The target is a muconolactone isomerase domain-containing protein from Flammeovirga: MKFIVEIILPEVLDQELIDLLPSQYQEIGEMMNEGIISSFMLSDNAQRAWITIDATSEEEVDNILAAFKLYDFVDMKIMELSIAEMASPTVPTFSLN

The starting binder is an antibody Fv: VH: EVQLQQSGAELVRPGALVKLSCKASGFTRSPRSFHWVKQRPEQGLEWIGWIIPKTGKTIYDPRFRGKASITADTSSNTAYLQLSSLTSEDAAVYYCATRVGGRRFLLEYWGQGTTLTVSA VL: DIQMTQSPSSLFASLGGKVTITCKASQDIDDLLAWFQHKPGKGPRLLIHYADRLEPGIPSRFSGSGSGRDYSFSISNLEPEDIATYYCLQRYNLPTFGGGTKLEIK

The site centres on the target's Tyr71–Val74 loop and the Asp75–Ile78 strand that follows, flanked by helical residues including Glu58, Asp62 and Ala66. Binder residues carry H: for the heavy chain or L: for the light chain, and target residues have no prefix. Numbering is sequential along each chain, not by an antibody scheme. All structures and changes in binding here come from computation, not experiment.

H:Ile52, in CDR-H2, rests against Asp72 and Phe73. What does H:I52L do?

Prediction: The mutation is predicted to be helpful, and the mutant becomes the running best. Leucine touches the same residues, while L:Tyr92 gains contact with Glu11. Moving the side chain's branch point may improve the fit, though the local contacts do not explain the gain.

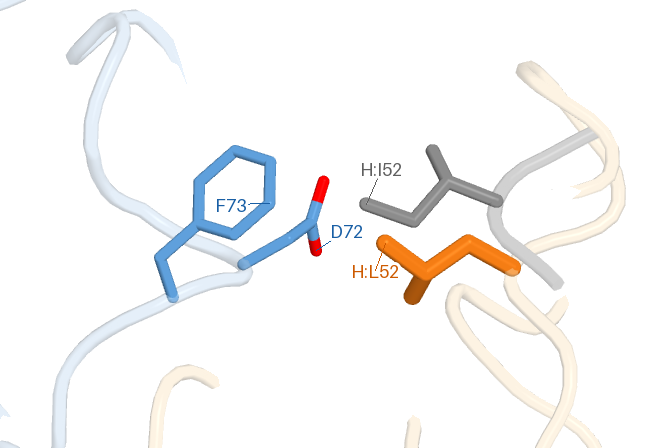
H:I52L beside Asp72 and Phe73, with the old side chain gray, the new one orange and target residues blue. Only one of the repeated predictions is pictured each time, with dashes for its possible hydrogen bonds; some don't hold up in repeat predictions, and the text doesn't count them.

H:Arg103, in CDR-H3, only grazes Asp75 and Met76, while L:Arg91, in CDR-L3, forms a salt bridge with Asp75. What follows from H:R103F with L:R91T?

Prediction: This pair is predicted to be helpful and is carried forward. H:Phe103 lies against Asp75, Met76 and Lys77, whereas L:Thr91 hardly reaches Asp75. Hydrogen bonds rearrange nearby, with H:Arg32 and H:Arg99 gaining and H:Gly102 and H:Arg104 losing. Aromatic packing along the strand may outweigh the lost salt bridge.

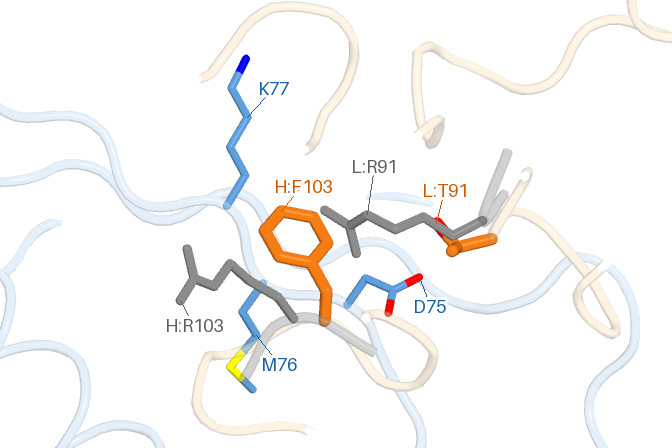
H:R103F and L:R91T with Asp75, Met76 and Lys77.

H:Arg104 runs along Asp72–Asp75, holding Asp75 through a salt bridge and its own backbone. L:Leu32, in CDR-L1, brushes Asp75. How does H:R104F with L:L32K fare?

Prediction: The combination is predicted to be very harmful and is dropped. No reliable pose emerges, so the new contacts are unknown. Phenylalanine cannot pair with Asp75's charge, which may contribute.

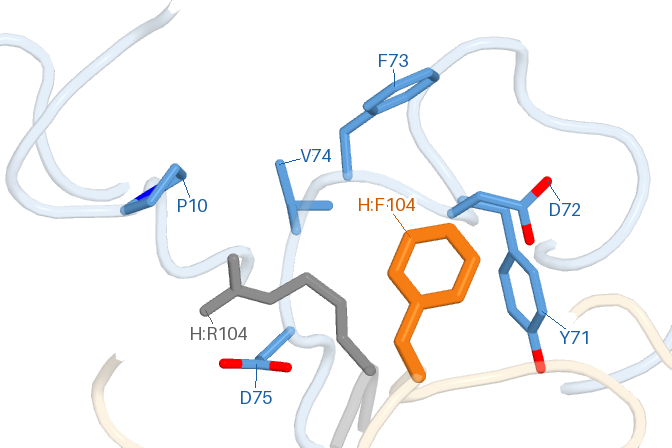
H:R104F, laid onto the earlier pose, with Pro10 and Tyr71–Asp75.

The backbone of H:Gly101 hydrogen-bonds to Tyr71, and H:Phe103 covers Asp75–Lys77. What about H:G101V with H:F103I?

Prediction: These mutations are predicted to be strongly harmful, so the running best stands. Valine meets Asp62, isoleucine scarcely reaches Met76, and H:Arg29 loses its salt bridge to Asp62. H:Gly102 trades its backbone bond with Met76 for one with Tyr71. Both new residues are beta-branched and may distort the loop's fit against the strand.

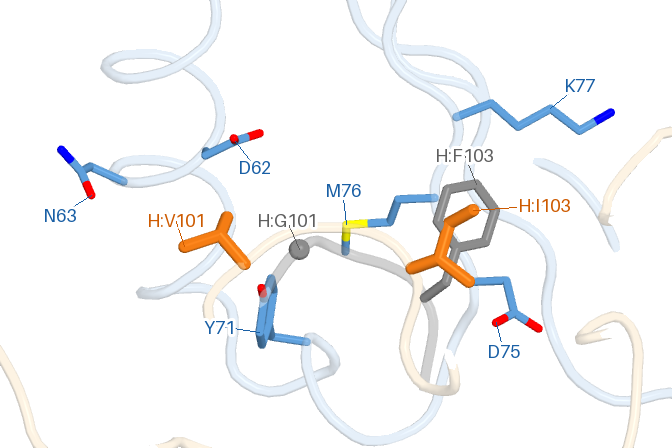
H:F103I and H:G101V with Asp62, Asn63, Tyr71 and Asp75–Lys77.

L:Arg53, in CDR-L2, sits against the like-charged Lys77 and hydrogen-bonds to the Ile78 backbone. H:Phe103 lies along the same strand. What happens with H:F103R and L:R53N?

Prediction: The change is predicted to be very harmful and is not kept. The binder cannot be placed with confidence. Any relief of repulsion near Lys77 may be outweighed by lost contact with the strand.

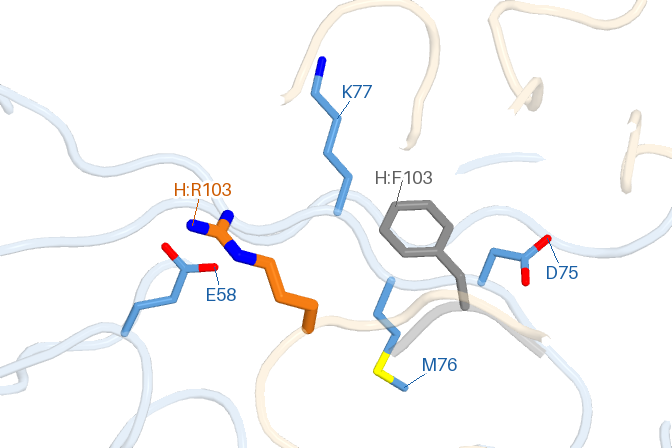
H:F103R, laid onto the earlier pose, with Glu58 and Asp75–Lys77.

H:Arg32, in CDR-H1, touches Tyr71, pairs with Asp72 and hydrogen-bonds to the Ala66 backbone. L:Asp30 forms a salt bridge with Arg48. What do H:R32G and L:D30W do?

Prediction: Together they are predicted to be severely harmful, and neither is retained. The pose is uncertain. Each mutation removes a charge that complemented the target, so either could be responsible.

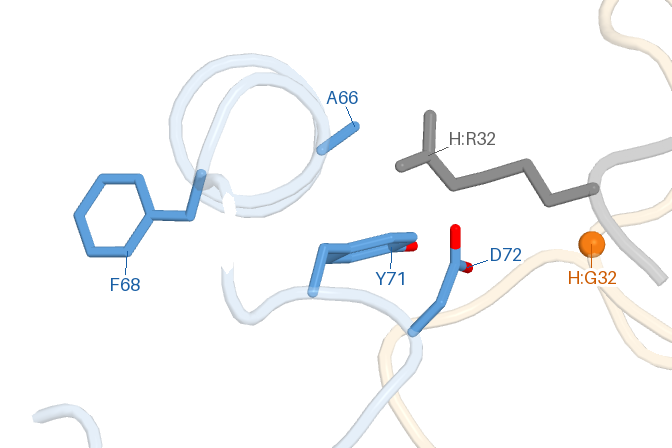
H:R32G with Ala66, Phe68, Tyr71 and Asp72.

L:Leu32 and L:Thr91 each make glancing contact with Asp75. What is the effect of L:L32M with L:T91Y?

Prediction: Predicted to be helpful, both mutations enter the running best. L:Met32 settles against Asp75, L:Tyr91 has no lasting target contact, and H:Arg104 regains a hydrogen bond to the Phe73 backbone. Flexible methionine may reach the strand more easily, or tyrosine may support the neighbouring loops.

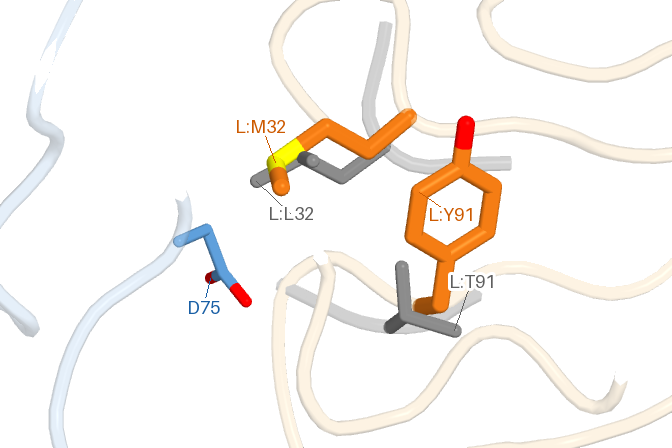
L:L32M and L:T91Y with Asp75.

H:Thr55 has no consistent target contact, H:Val100 skims Asp62 and Tyr71, and L:Tyr50 leans on Lys77. How do H:T55N, H:V100R and L:Y50N fare together?

Prediction: The trio is predicted to be helpful and is carried forward. H:Asn55 just reaches Glu16, L:Asn50 grazes Lys77, and H:Arg100 finds no steady partner. Lys77, however, gains a salt bridge and a hydrogen bond with L:Asp30, plus packing from L:Met32. The smaller L:Asn50 may free Lys77 for these partners, though no mutation is tested alone.

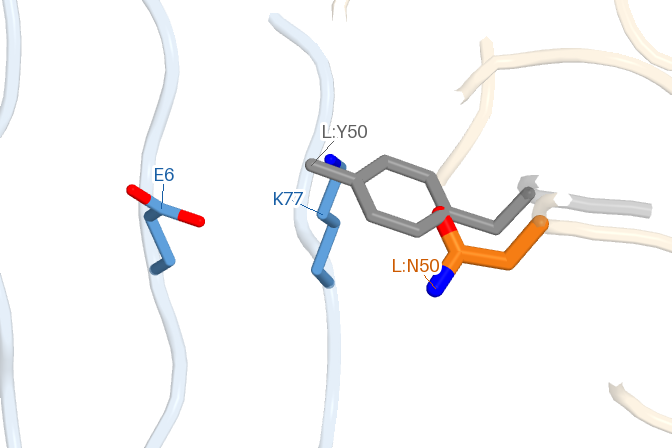
L:Y50N with Glu6 and Lys77.

H:Gly101 hydrogen-bonds to Tyr71, H:Phe103 now rests on Met76 and Lys77, and H:Arg104 spans Asp72–Asp75. What comes of H:G101Y, H:F103H and H:R104W?

Prediction: This set is predicted to be very harmful and is discarded. Tyrosine meets Glu58, Glu59 and Asp62, histidine hydrogen-bonds to Asp75, and tryptophan covers Phe73–Asp75. But the pose shifts, and the salt bridges from position H:104 to Asp75 and from H:Arg32 to Asp72 disappear. The added bulk probably displaces the binder.

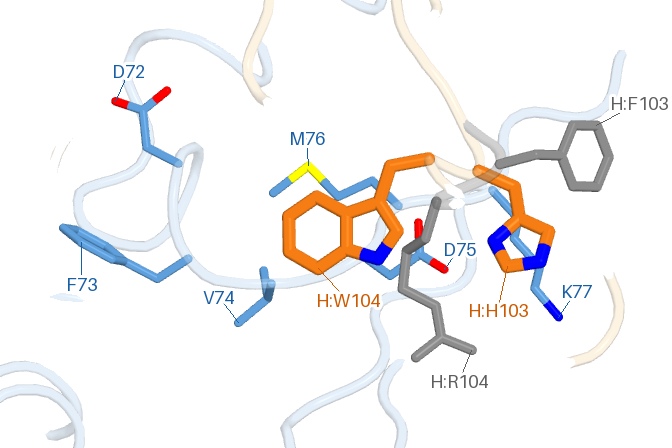
H:R104W and H:F103H with Asp72–Lys77, the old binder laid onto the new pose.

H:Arg32 and H:Arg99 both lie against Tyr71 and form salt bridges with Asp72. What if the mutant carries H:R32L and H:R99Q?

Prediction: The running best is unchanged, as the pair is predicted to be highly harmful. Leucine contacts Asp72 and glutamine barely does, while H:Lys57 loses its salt bridge to Glu16. Covering Asp72 while removing its positive partners is probably costly.

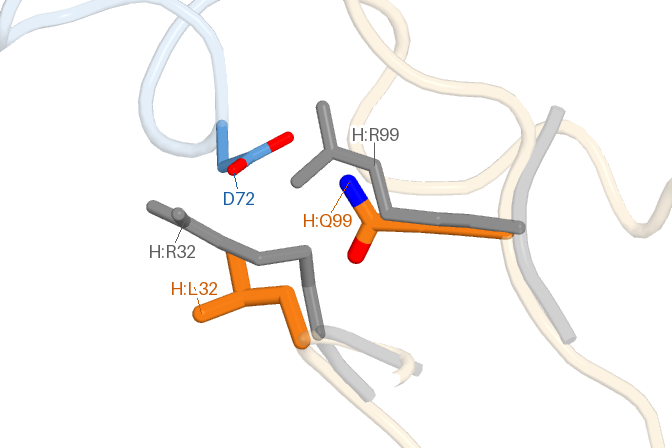
H:R32L and H:R99Q with Asp72, the old binder laid onto the new pose.

H:Arg99 pairs with Asp72 and hydrogen-bonds to the Tyr71 backbone. H:Gly102 uses its own backbone to bond with Asp62 and Met76. What do H:R99A and H:G102R bring?

Prediction: They are predicted to be harmful and are left behind. Alanine loses touch with the target. H:Arg102 keeps the Met76 backbone bond, packs against Met76 and Ile78, and forms salt bridges with Glu58 and Asp62. These gains may partly offset the loss at Asp72.

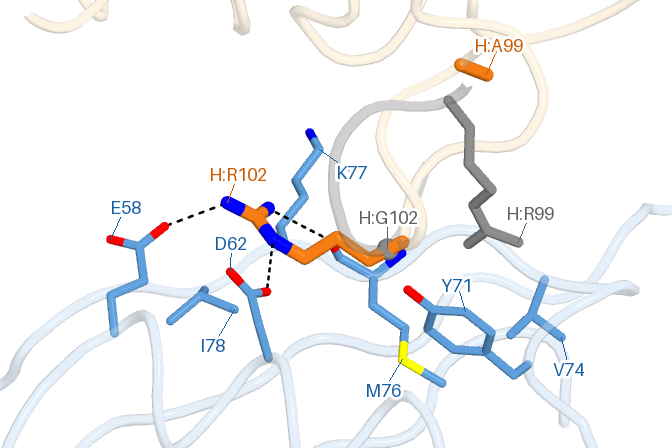
H:G102R and H:R99A with Glu58, Asp62, Tyr71, Val74 and Met76–Ile78.

H:Arg29, in CDR-H1, pairs with Asp62 and hydrogen-bonds to Asn63, while H:Phe103 contacts Met76 and Lys77. What is expected of H:R29F with H:F103R?

Prediction: The exchange is predicted to be very harmful and is set aside. It yields no dependable pose. Net charge is unchanged, which suggests that the placement of the charge and the ring matters.

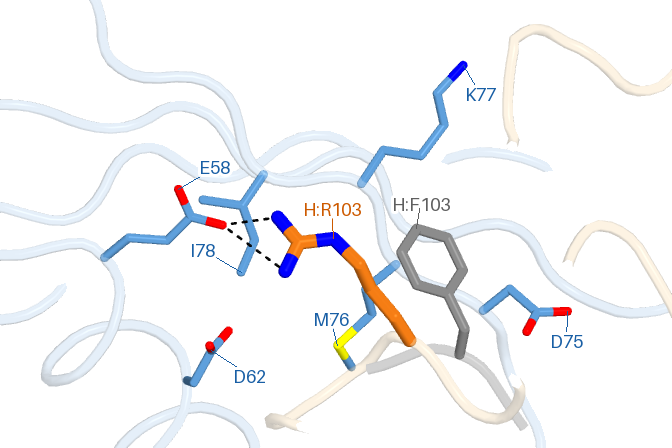
H:F103R with Glu58, Asp62 and Asp75–Ile78.

H:Arg100 has no stable target partner, and H:Phe103 sits on Met76 and Lys77. How does H:R100V with H:F103R compare?

Prediction: Restoring these starting residues is predicted to be strongly harmful, and the running best holds. The binder's placement is uncertain. Lost aromatic packing is a plausible cause, though an indirect role for H:Arg100 remains possible.

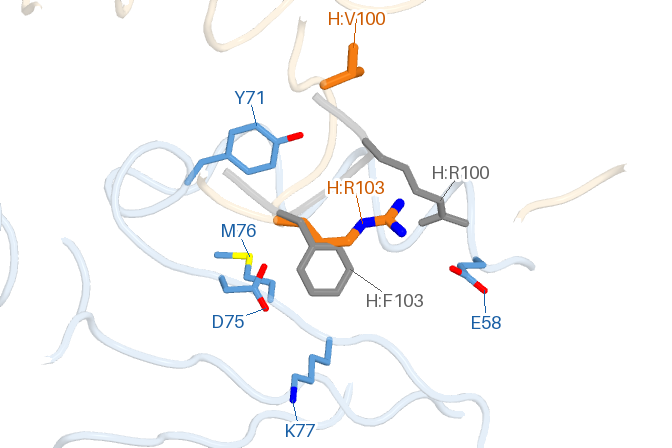
H:F103R and H:R100V with Glu58, Tyr71 and Asp75–Lys77.

H:Arg99 engages Tyr71 and Asp72, and H:Gly102 links to Asp62 and Met76. What results from H:R99P with H:G102I?

Prediction: This pairing is predicted to be very harmful and is not adopted. Proline makes no persistent target contact, while isoleucine keeps the Met76 backbone bond and lies against Met76 and Ile78. H:Leu52 and H:Arg104 lose their packing on Asp72. New hydrophobic contact apparently cannot replace the interactions around that aspartate.

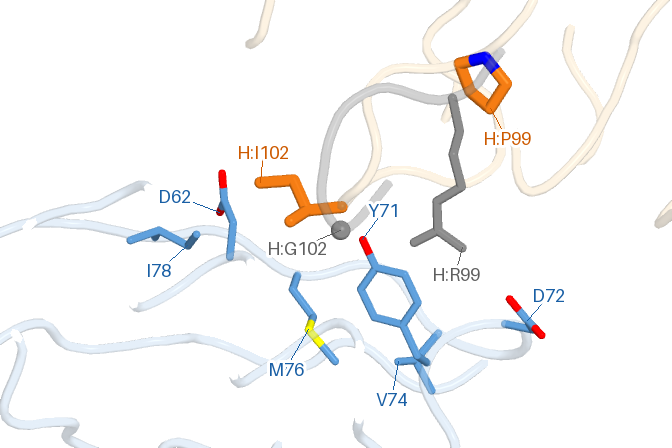
H:G102I and H:R99P with Asp62, Tyr71, Asp72, Val74, Met76 and Ile78.

With H:Arg99 still paired to Asp72 and H:Gly102 bonded to Asp62 and Met76, what do H:R99H and H:G102D do?

Prediction: The mutations are predicted to be severely harmful and are dropped. No trustworthy pose is found. Histidine is short and mostly neutral, likely a poor substitute beside Asp72, and the new aspartate may repel Asp62.

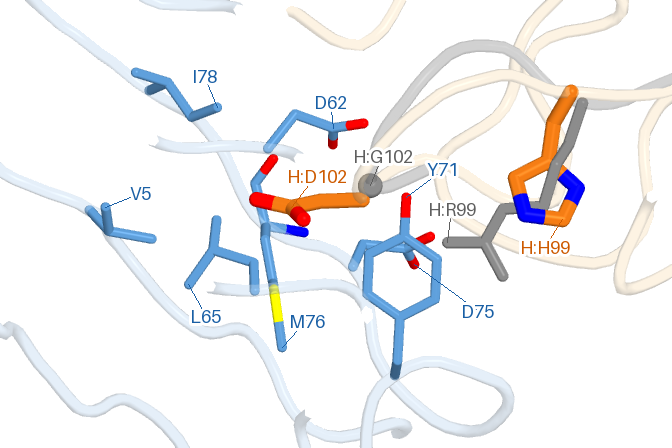
H:G102D and H:R99H, laid onto the earlier pose, with residues including Asp62, Tyr71, Asp75 and Met76.

What does H:R99E do alone, replacing the arginine that contacts Tyr71 and Asp72?

Prediction: Reversing this charge is predicted to be very harmful, so arginine stays. The pose is unresolved, but glutamate would probably repel Asp72. This mutant isolates the position, and a lost salt bridge also fits the results with glutamine, alanine, proline and histidine.

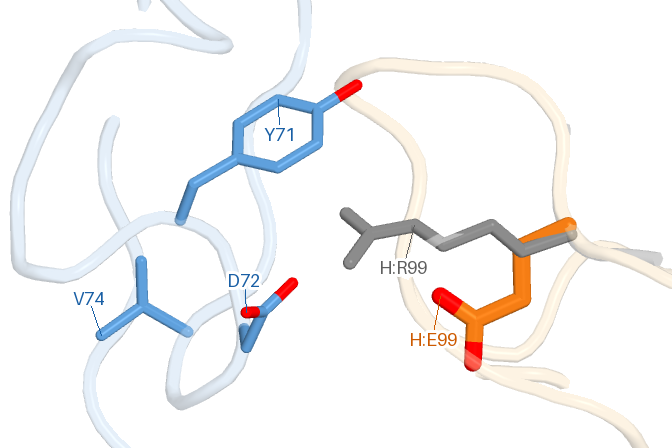
H:R99E, laid onto the earlier pose, with Tyr71, Asp72 and Val74.

H:Phe103 packs against Met76 and Lys77. What does H:F103R do by itself?

Prediction: Even alone, it is predicted to be strongly harmful, and phenylalanine is kept. Arginine only skims Asp75 and Met76. A broad, nonpolar ring seems to suit this strand, consistent with the mutants containing isoleucine or histidine here.

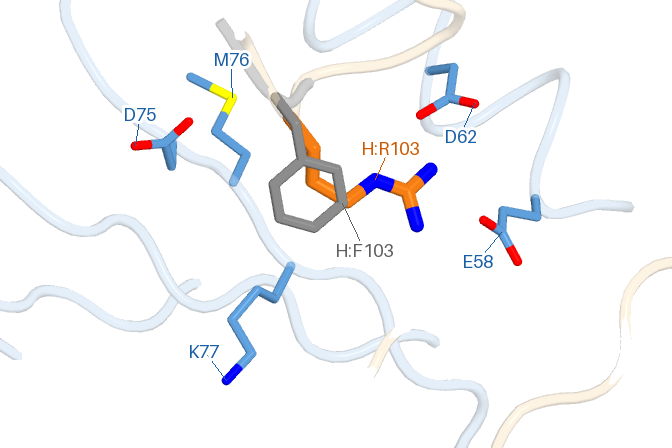
H:F103R with Glu58, Asp62 and Asp75–Lys77.

The overall best design carries H:I52L, H:T55N, H:V100R, H:R103F, L:L32M, L:Y50N and L:R91Y, and is predicted to be far better than the start, with a confidently modelled interface.

Its sequence is: VH: EVQLQQSGAELVRPGALVKLSCKASGFTRSPRSFHWVKQRPEQGLEWIGWILPKNGKTIYDPRFRGKASITADTSSNTAYLQLSSLTSEDAAVYYCATRRGGFRFLLEYWGQGTTLTVSA VL: DIQMTQSPSSLFASLGGKVTITCKASQDIDDMLAWFQHKPGKGPRLLIHNADRLEPGIPSRFSGSGSGRDYSFSISNLEPEDIATYYCLQYYNLPTFGGGTKLEIK

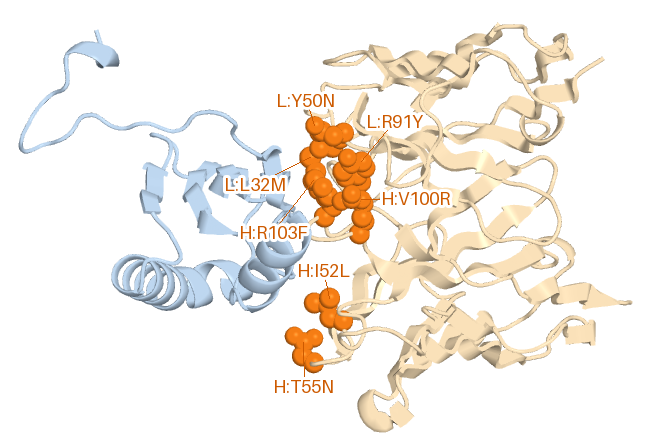
The final complex, with the target pale blue, the binder pale orange and side chains that differ from the start as orange spheres.

Against this target, the predictions favor well-placed positive charges beside aromatic packing. The firmest evidence is for H:Arg99, at Tyr71 and Asp72, and H:Phe103, on Met76 and Lys77. Combined mutations also support keeping H:Arg32 at Asp72, H:Arg104 at Asp75 and H:Arg29 at Asp62, along with H:Gly101 and H:Gly102, whose backbones approach the target closely.

Around that core, the favored design places H:Leu52 on Asp72, H:Lys57 by Asp14 and Glu16, and L:Met32 on Asp75 and Lys77. L:Arg53 meets Glu58, L:Tyr92 meets Glu11, and the acidic L:Asp30 complements Arg48 and Lys77. The predictions argue against removing Asp72's positive partners, bringing acidic side chains near Asp72 or Asp62, replacing the ring of H:Phe103, or crowding CDR-H3 with bulk that adds contacts at the expense of existing salt bridges.